The target is a ketosteroid isomerase-like protein.

Target sequence: MSAHDKEAIELVYKTLVKSLLKKDFTKARALYVEQGAYVKPDGELTQNDDELHSELERFSTIIANMNLLKRSIHIVDDTALVVVAWHWADDPSDTPEPQRAIDVLRKSACGEWQFIIDNPMGL

Starting minibinder sequence: SSAQWAADVTEEANRAADIANDNPGVDVHDVVDEMRRRLQGMGQSEATFQKALEDFEILYDGELN

Here is the predicted structure of the unmutated complex.
Amino acid sequence: MSAHDKEAIELVYKTLVKSLLKKDFTKARALYVEQGAYVKPDGELTQNDDELHSELERFSTIIANMNLLKRSIHIVDDTALVVVAWHWADDPSDTPEPQRAIDVLRKSACGEWQFIIDNPMGL
Amino acid sequence: SSAQWAADVTEEANRAADIANDNPGVDVHDVVDEMRRRLQGMGQSEATFQKALEDFEILYDGELN
């Protein structure tokens, strides 16, 4: 059961990256619950869909510079805490000190996992 | 610049993936080889190609082997 849920969450992340690479913000937005929020670089949550869209647009401009190192998925019932070790680099051969995203996802009534809080900087 | 580097990677990976996804009979290795040649022609490094390949694998519906 938890292995199936972990695979589903991995697919959410793959779909997010794919959507951002294609600049398909409608599909990217669908990966978030209606009240889903993004922790902005200043540490504040997005307050509405326009702000969330703006953060997704910014994310799409830098996604190719981001390197995923490890994703750790911790599930209790319908809630997941996901820790993503990643780094951003100007040169793909650079290995700067990694950062950690700390994300919260929820499994919907129809069985889909969606972001509640997307927190790439781990603030 | 990192903005140009990232734009080249994203653009070339999408181009290659669109070709491979839209043409089920194509030899995917040929598509990937062309992506490498195009990035080299842009002055991009082997490391840049490897990142583009990672993005291609995310964008491509099949499996690369």

All structures and binding effects described here are computed, and none is measured.

## Design 1: Asp18His and Asp61Asn

With Asp18His and Asp61Asn in the starting binder, predicted affinity falls. Binder Asp18, on helix 1, originally forms a salt bridge with target Lys22, and loop residue Asp61 pairs with target Lys18. The variant has no reliable bound pose. Removing negative charge opposite these lysines is a likely cause, though the replacements cannot be judged separately. The starting design remains the incumbent.

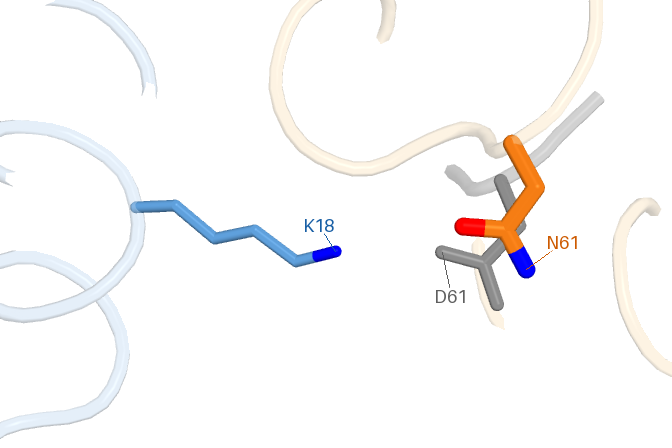
Binder Asp61Asn beside target Lys18, with the old side chain in gray, the new one in orange and the target in blue. In every panel, a dashed line is a polar contact in that particular model; the text counts only contacts that most of the models share.

## Design 2: Glu54Gln and Leu59Phe

The predicted effect of Glu54Gln with Leu59Phe, both on binder helix 3, is negative. In the incumbent, Glu54 only grazes target Asn67, while Leu59 rests against target Leu21 and Lys22. The variant's placement is uncertain. A rigid aromatic ring may fit poorly where leucine sits, but the lost charge at position 54 could also matter.

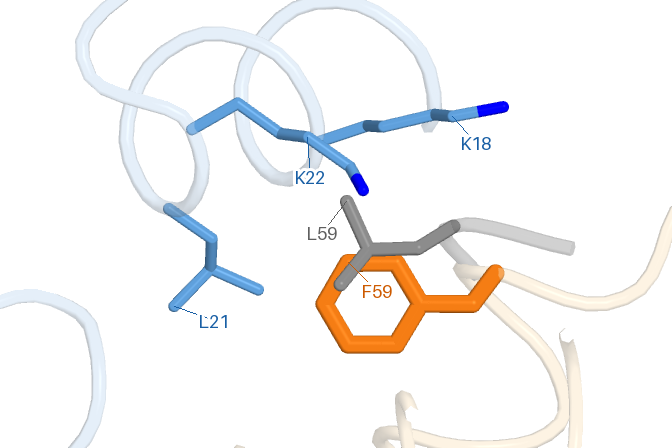
Binder Leu59Phe with target Lys18, Leu21 and Lys22.

## Design 3: Asn14Ser and Ile58Ala

Asn14Ser and Ile58Ala together lower predicted affinity. Binder Asn14, on helix 1, hydrogen-bonds to target Lys22 and the backbone of Leu21, while binder Ile58, on helix 3, lies against target Val17 and Lys18. No dependable pose emerges for the variant. Both replacements shorten a side chain, so serine may fail to reach its partners and alanine may leave nonpolar surface uncovered.

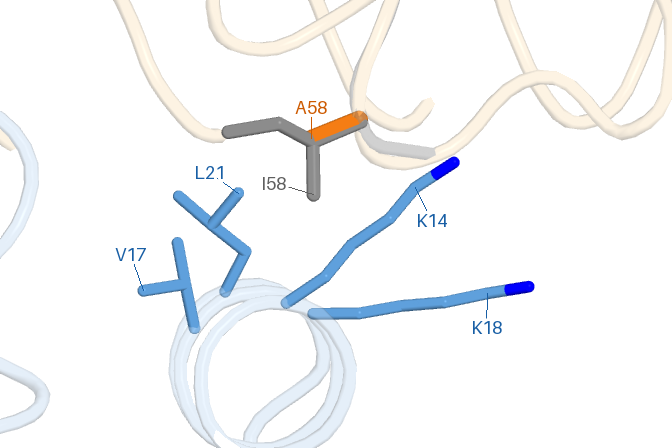
Binder Ile58Ala, overlaid on the incumbent's pose, with target Lys14, Val17, Lys18 and Leu21.

## Design 4: Ser2Gly and Thr10Ile

Helix 1 receives Ser2Gly and Thr10Ile, and the predicted effect is positive. Binder Ser2 touches target Trp88 and Asp90 and hydrogen-bonds to the latter, whereas Gly2 uses its backbone to bond with target Asn65. At binder position 10, threonine meets target Leu21, and isoleucine settles against target Ile63 and Ala64.

Isoleucine keeps threonine's branching near the backbone but is larger and has no hydroxyl, which plausibly suits this nonpolar patch. Neither replacement can take the credit alone. Both carry forward in the new incumbent.

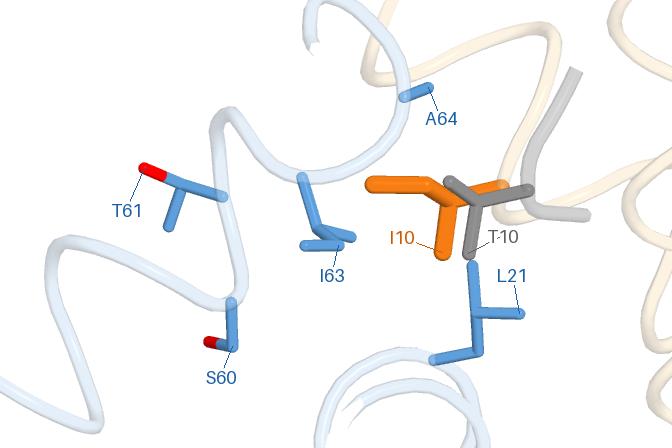
Binder Thr10Ile among target Leu21, Ser60, Thr61, Ile63 and Ala64.

## Design 5: Gly2Ala

Gly2Ala adds a methyl group near the binder's amino terminus, and predicted affinity falls. The hydrogen bond from the glycine backbone to target Asn65 gives way to contact between alanine and target Asp90. Glycine's flexibility may permit that bond, which neither alanine nor the original serine makes. Gly2 stays.

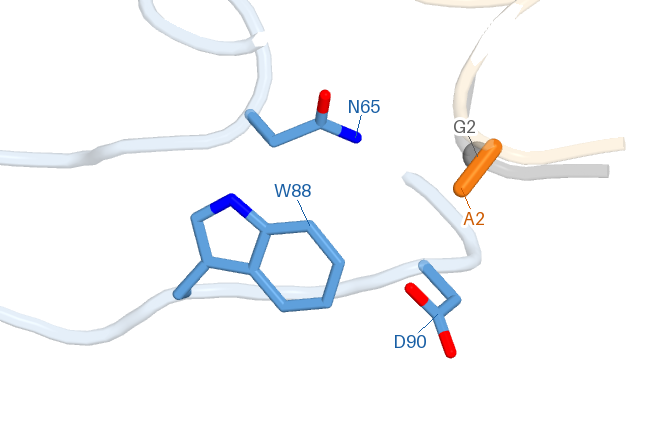
Binder Gly2Ala near target Asn65, Trp88 and Asp90.

## Design 6: Ile10Leu

On its own, Ile10Leu has a negative predicted effect. Binder Ile10 fits against target Ile63 and Ala64, but the leucine variant cannot be placed with confidence. The side chains are equal in size and similarly hydrophobic, which suggests that shape matters here, particularly where the chain branches.

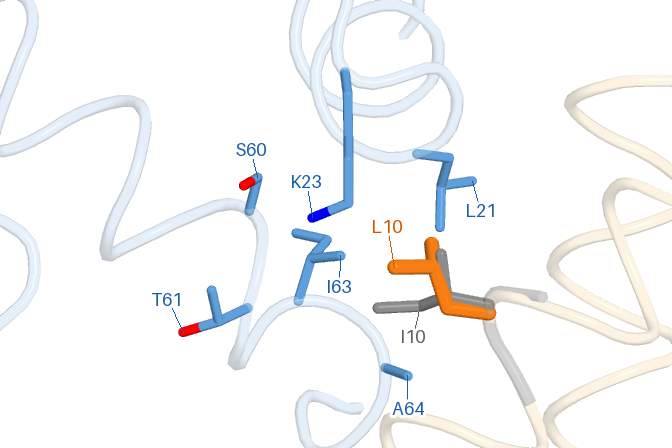
Binder Ile10Leu with nearby target residues, including Leu21, Ile63 and Ala64.

## Design 7: Ala6Glu and Lys51Gly

When Ala6Glu accompanies Lys51Gly, predicted affinity falls sharply. Binder Ala6, on helix 1, only brushes target Thr61, Ala64 and Asn65. Binder Lys51, on helix 3, does much more, lying along target Ala64 and hydrogen-bonding to Asn67 and the backbone of Met66.

The variant's binding mode is unresolved. Glycine cannot supply those side-chain contacts and may loosen the helix, while glutamate brings bulk and charge close to the target. Either could contribute.

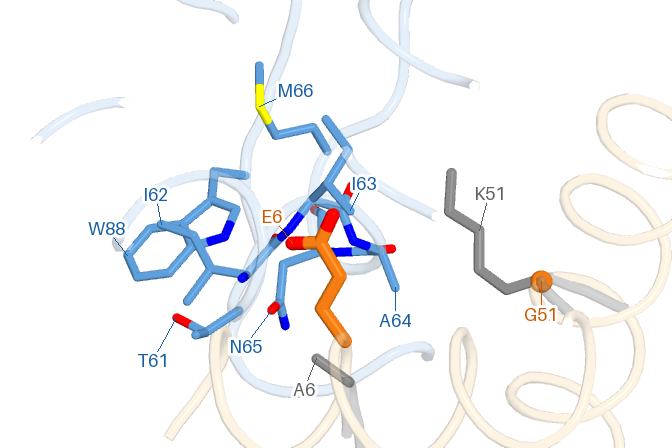
Binder Lys51Gly and Ala6Glu, overlaid on the incumbent's pose, with target Thr61 through Met66 and Trp88.

## Design 8: Ala6Gln

For Ala6Gln alone, the predicted effect is negative. Glutamine makes fuller contact with target Asn65 than alanine does, but binder Ile10 loses touch with target Ile63. The longer side chain may nudge helix 1 out of position, so that a local gain costs more useful packing one turn away.

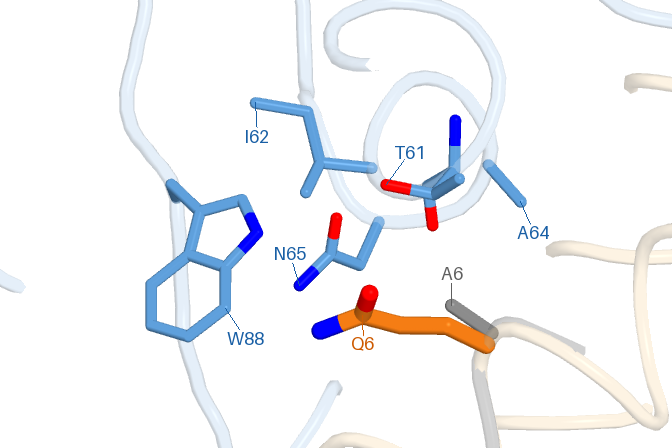
Binder Ala6Gln beside target Thr61, Ile62, Ala64, Asn65 and Trp88.

## Design 9: Asn14Met

The single replacement Asn14Met sends predicted affinity steeply down. In the incumbent, binder Asn14 hydrogen-bonds to the backbone of target Leu21. With methionine, the modelling finds no trustworthy pose. Its side chain cannot donate a hydrogen bond, so the result suggests that this polar link helps hold helix 1 in place.

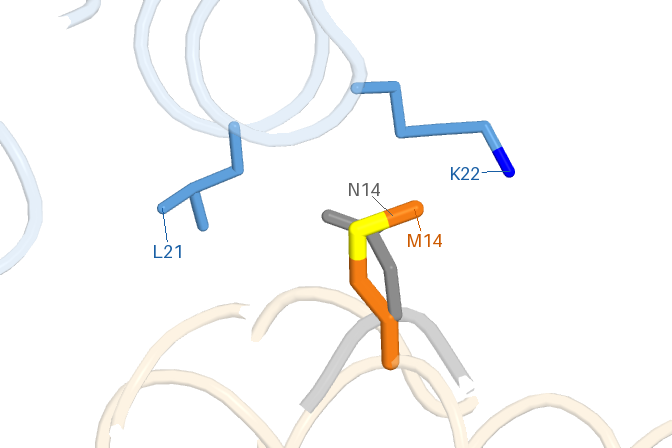
Binder Asn14Met next to target Leu21 and Lys22.

## Design 10: Trp5His and Leu59Val

Pairing Trp5His with Leu59Val has a strongly negative predicted effect. Binder Trp5, on helix 1, spans target Ala64, Asn65 and the loop residues Asp90 and Pro92, and hydrogen-bonds to the Asp90 backbone. Binder Leu59 covers target Leu21 and Lys22. The new contacts cannot be assigned reliably, but histidine offers a smaller ring and valine a shorter reach, so either may leave a gap.

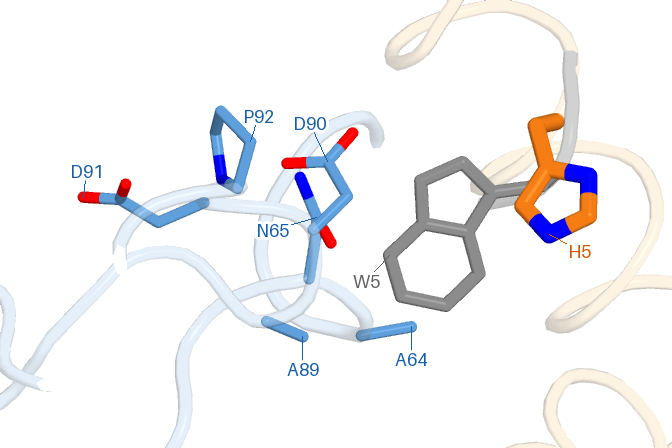
Binder Trp5His with target Ala64, Asn65 and the loop from Ala89 to Pro92.

## Design 11: Gly2Asp and Ile10Thr

Gly2Asp comes with Ile10Thr, a return to the starting threonine, and predicted affinity falls a long way. The incumbent links the Gly2 backbone to target Asn65 and sets Ile10 against target Ile63 and Ala64. The variant has no well-defined pose. Aspartate may restrict the backbone and threonine may weaken nonpolar packing, although their shares of the loss are unknown.

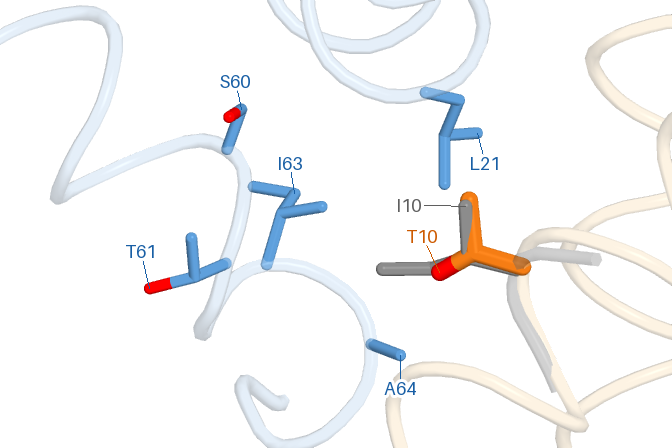
Binder Ile10Thr among target Leu21, Ser60, Thr61, Ile63 and Ala64.

## Design 12: Trp5Ile and Ala6Tyr

With Trp5Ile and Ala6Tyr side by side, the predicted effect is strongly negative. How this variant would sit on the target is unclear. Isoleucine lacks both the broad ring that reaches target Pro92 and the ring NH that can bond to the target's Asp90 backbone. Tyrosine may also crowd the spot where alanine lightly meets target Ala64 and Asn65.

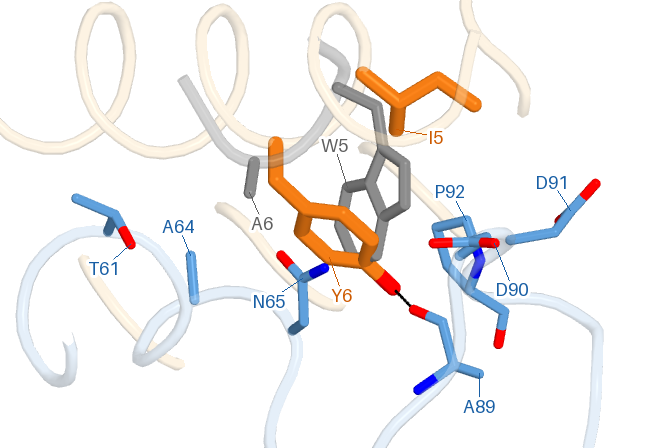
Binder Trp5Ile and Ala6Tyr with target Thr61, Ala64, Asn65 and Ala89 through Pro92.

## Design 13: Asp55Phe

Helix 3 receives Asp55Phe, and predicted affinity rises sharply. Aspartate touches only target Leu21, while phenylalanine keeps that contact and extends to target Ile63 and Ala64. The likely explanation is that a hydrophobic ring fills this nonpolar patch and avoids the cost of stripping water from a carboxylate.

Helix 1 contacts shift too: binder Trp5 gains target Asp91 and leaves Asn65, and binder Val9 parts from target Ala64. Phe55 joins Gly2 and Ile10 in the new incumbent.

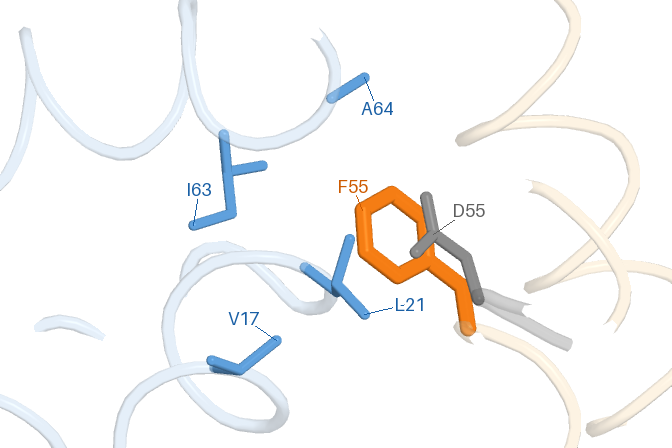
Binder Asp55Phe with target Val17, Leu21, Ile63 and Ala64.

## Design 14: Ala6Leu and Ile58Trp

Ala6Leu plus Ile58Trp produces a large fall in predicted affinity. In the incumbent, Ala6 skims target Ala64 and Asn65, and Ile58 nestles against Lys14, Val17 and Lys18 on a target helix. The variant yields no convincing complex. Both replacements add bulk, so crowding at either site could keep the surfaces apart.

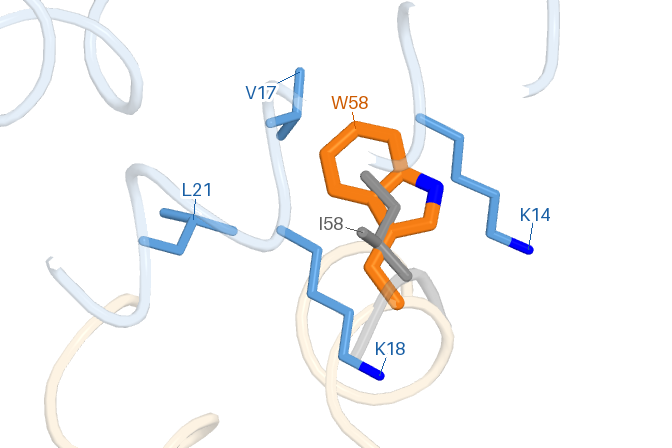
Binder Ile58Trp beside target Lys14, Val17, Lys18 and Leu21.

## Design 15: Lys51Arg and Phe55Tyr

The predicted effect of Lys51Arg with Phe55Tyr is strongly negative. Arginine retains lysine's hydrogen bonds to target Asn67 and the Met66 backbone, but trades packing against target Ala64 for a bond to its backbone. Tyrosine still touches target Leu21 and Ala64 and makes a similar trade at Ile63. Elsewhere, binder Ala6 gains contact with target Ala64, and binder Ile58 loses target Val17.

The added hydrogen bonds may not repay the lost packing and the cost of burying polar groups, though neither replacement is tested alone.

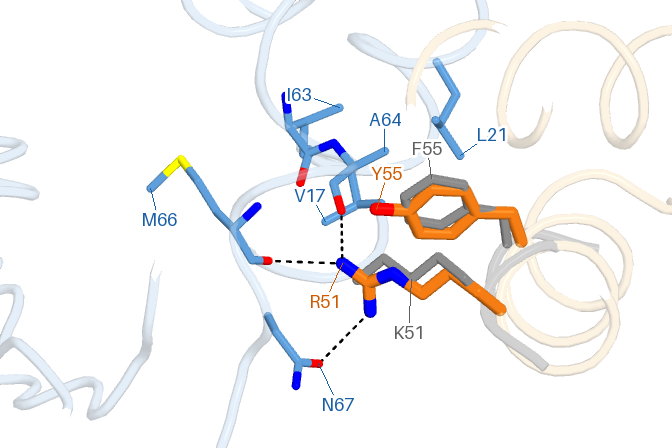
Binder Phe55Tyr and Lys51Arg with target Val17, Leu21, Ile63, Ala64, Met66 and Asn67.

## Design 16: Asn14His and Leu59Ala

After Asn14His and Leu59Ala, predicted affinity is far below the incumbent's. Both original residues engage target Leu21, with Asn14 bonding to its backbone and Leu59 leaning against it and the neighboring Lys22. The new pose is too uncertain to interpret. Histidine may miss asparagine's bonding geometry, and alanine is probably too short to stand in for leucine.

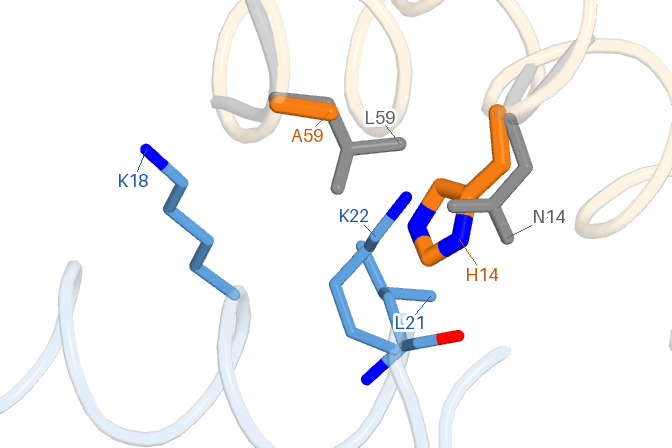
Binder Leu59Ala and Asn14His, overlaid on the incumbent's pose, with target Lys18, Leu21 and Lys22.

## Design 17: Asn14Gln and Phe55Trp

Asn14Gln and Phe55Trp enlarge both side chains, and the predicted effect is strongly negative. Glutamine loses the bond to the target's Leu21 backbone and only grazes Lys22. Tryptophan keeps target Leu21 and Ala64 but reaches Val17 in place of Ile63.

Binder Ala6 gains contact with target Ala64. However, binder Asp18 loses its salt bridge to target Lys22, and binder Ala47 and Lys51 separate from target Pro92 and Ala64, respectively. Such scattered changes suggest that the extra bulk shifts the whole binder.

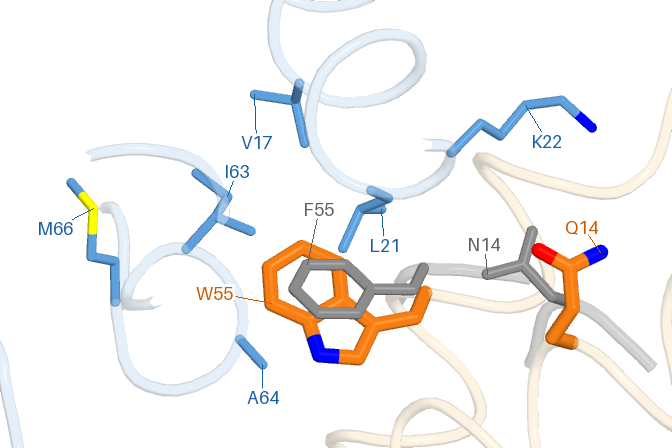
Binder Phe55Trp and Asn14Gln with target Val17, Leu21, Lys22, Ile63, Ala64 and Met66.

## Design 18: Lys51Leu

With Lys51Leu as the only replacement, predicted affinity falls steeply. Leucine preserves contact with target Ala64 but cannot hydrogen-bond to Asn67 or the Met66 backbone. Binder Trp5 also loses target Asp91, and binder Phe55 loses target Ile63. Lysine's amino group therefore seems to help position the surrounding interface.

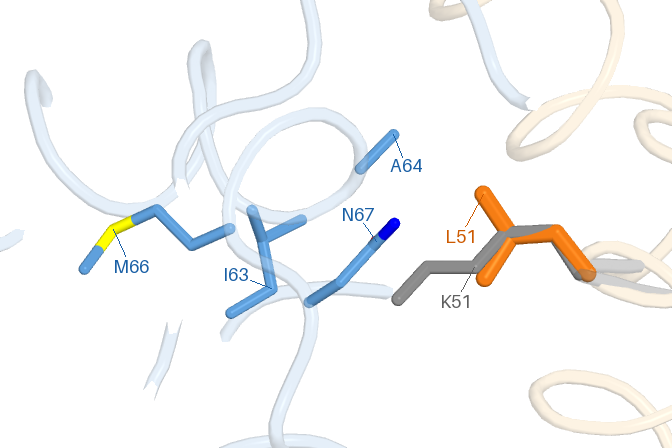
Binder Lys51Leu beside target Ile63, Ala64, Met66 and Asn67.

## The final design

Design 13 is the best overall. It carries Ser2Gly, Thr10Ile and Asp55Phe, its interface is confidently modelled, and its predicted affinity is far above that of the start.

Final sequence: SGAQWAADVIEEANRAADIANDNPGVDVHDVVDEMRRRLQGMGQSEATFQKALEFFEILYDGELN

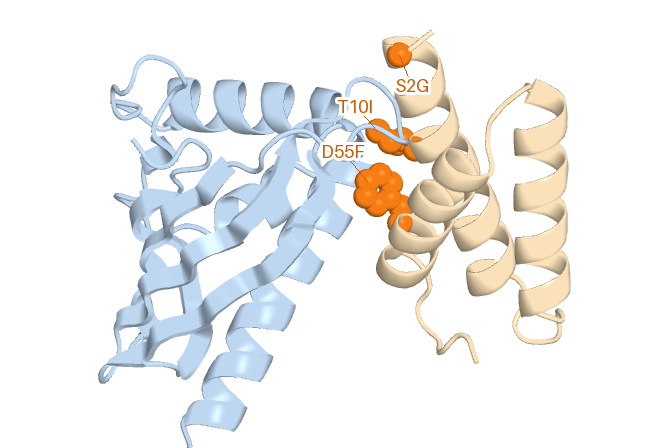
The whole final complex, with the target in pale blue, the binder in pale orange and side chains that differ from the start as orange spheres.

## What the target wants

The predictions favor well-fitted hydrophobic cover over target Leu21, Ile63 and Ala64. Phenylalanine at binder position 55 gives the clearest gain, and isoleucine is preferred to leucine at position 10. Around them, binder Trp5 reaches the target loop from Asp90 to Pro92, while binder Ile58 and Leu59 line the target helix from Lys14 to Lys22. A large aromatic at 5 and medium aliphatic side chains at 58 and 59 appear suitable, though that evidence comes from paired replacements.

The favored polar anchors are binder Asn14, bonded to the target's Leu21 backbone, and binder Lys51, bonded to target Asn67 and the Met66 backbone. A hydrophobic replacement at either brings a large predicted loss. On the more limited evidence of one paired design, acidic residues are also favored at binder positions 18 and 61, opposite target Lys22 and Lys18.

Finally, the predictions favor keeping binder Gly2 and Ala6 small, and avoiding charge at position 55. Designs with tyrosine or tryptophan there also fare much worse, each alongside another replacement, so extra bulk or an extra hydrogen bond is not expected to help if it disturbs the existing fit.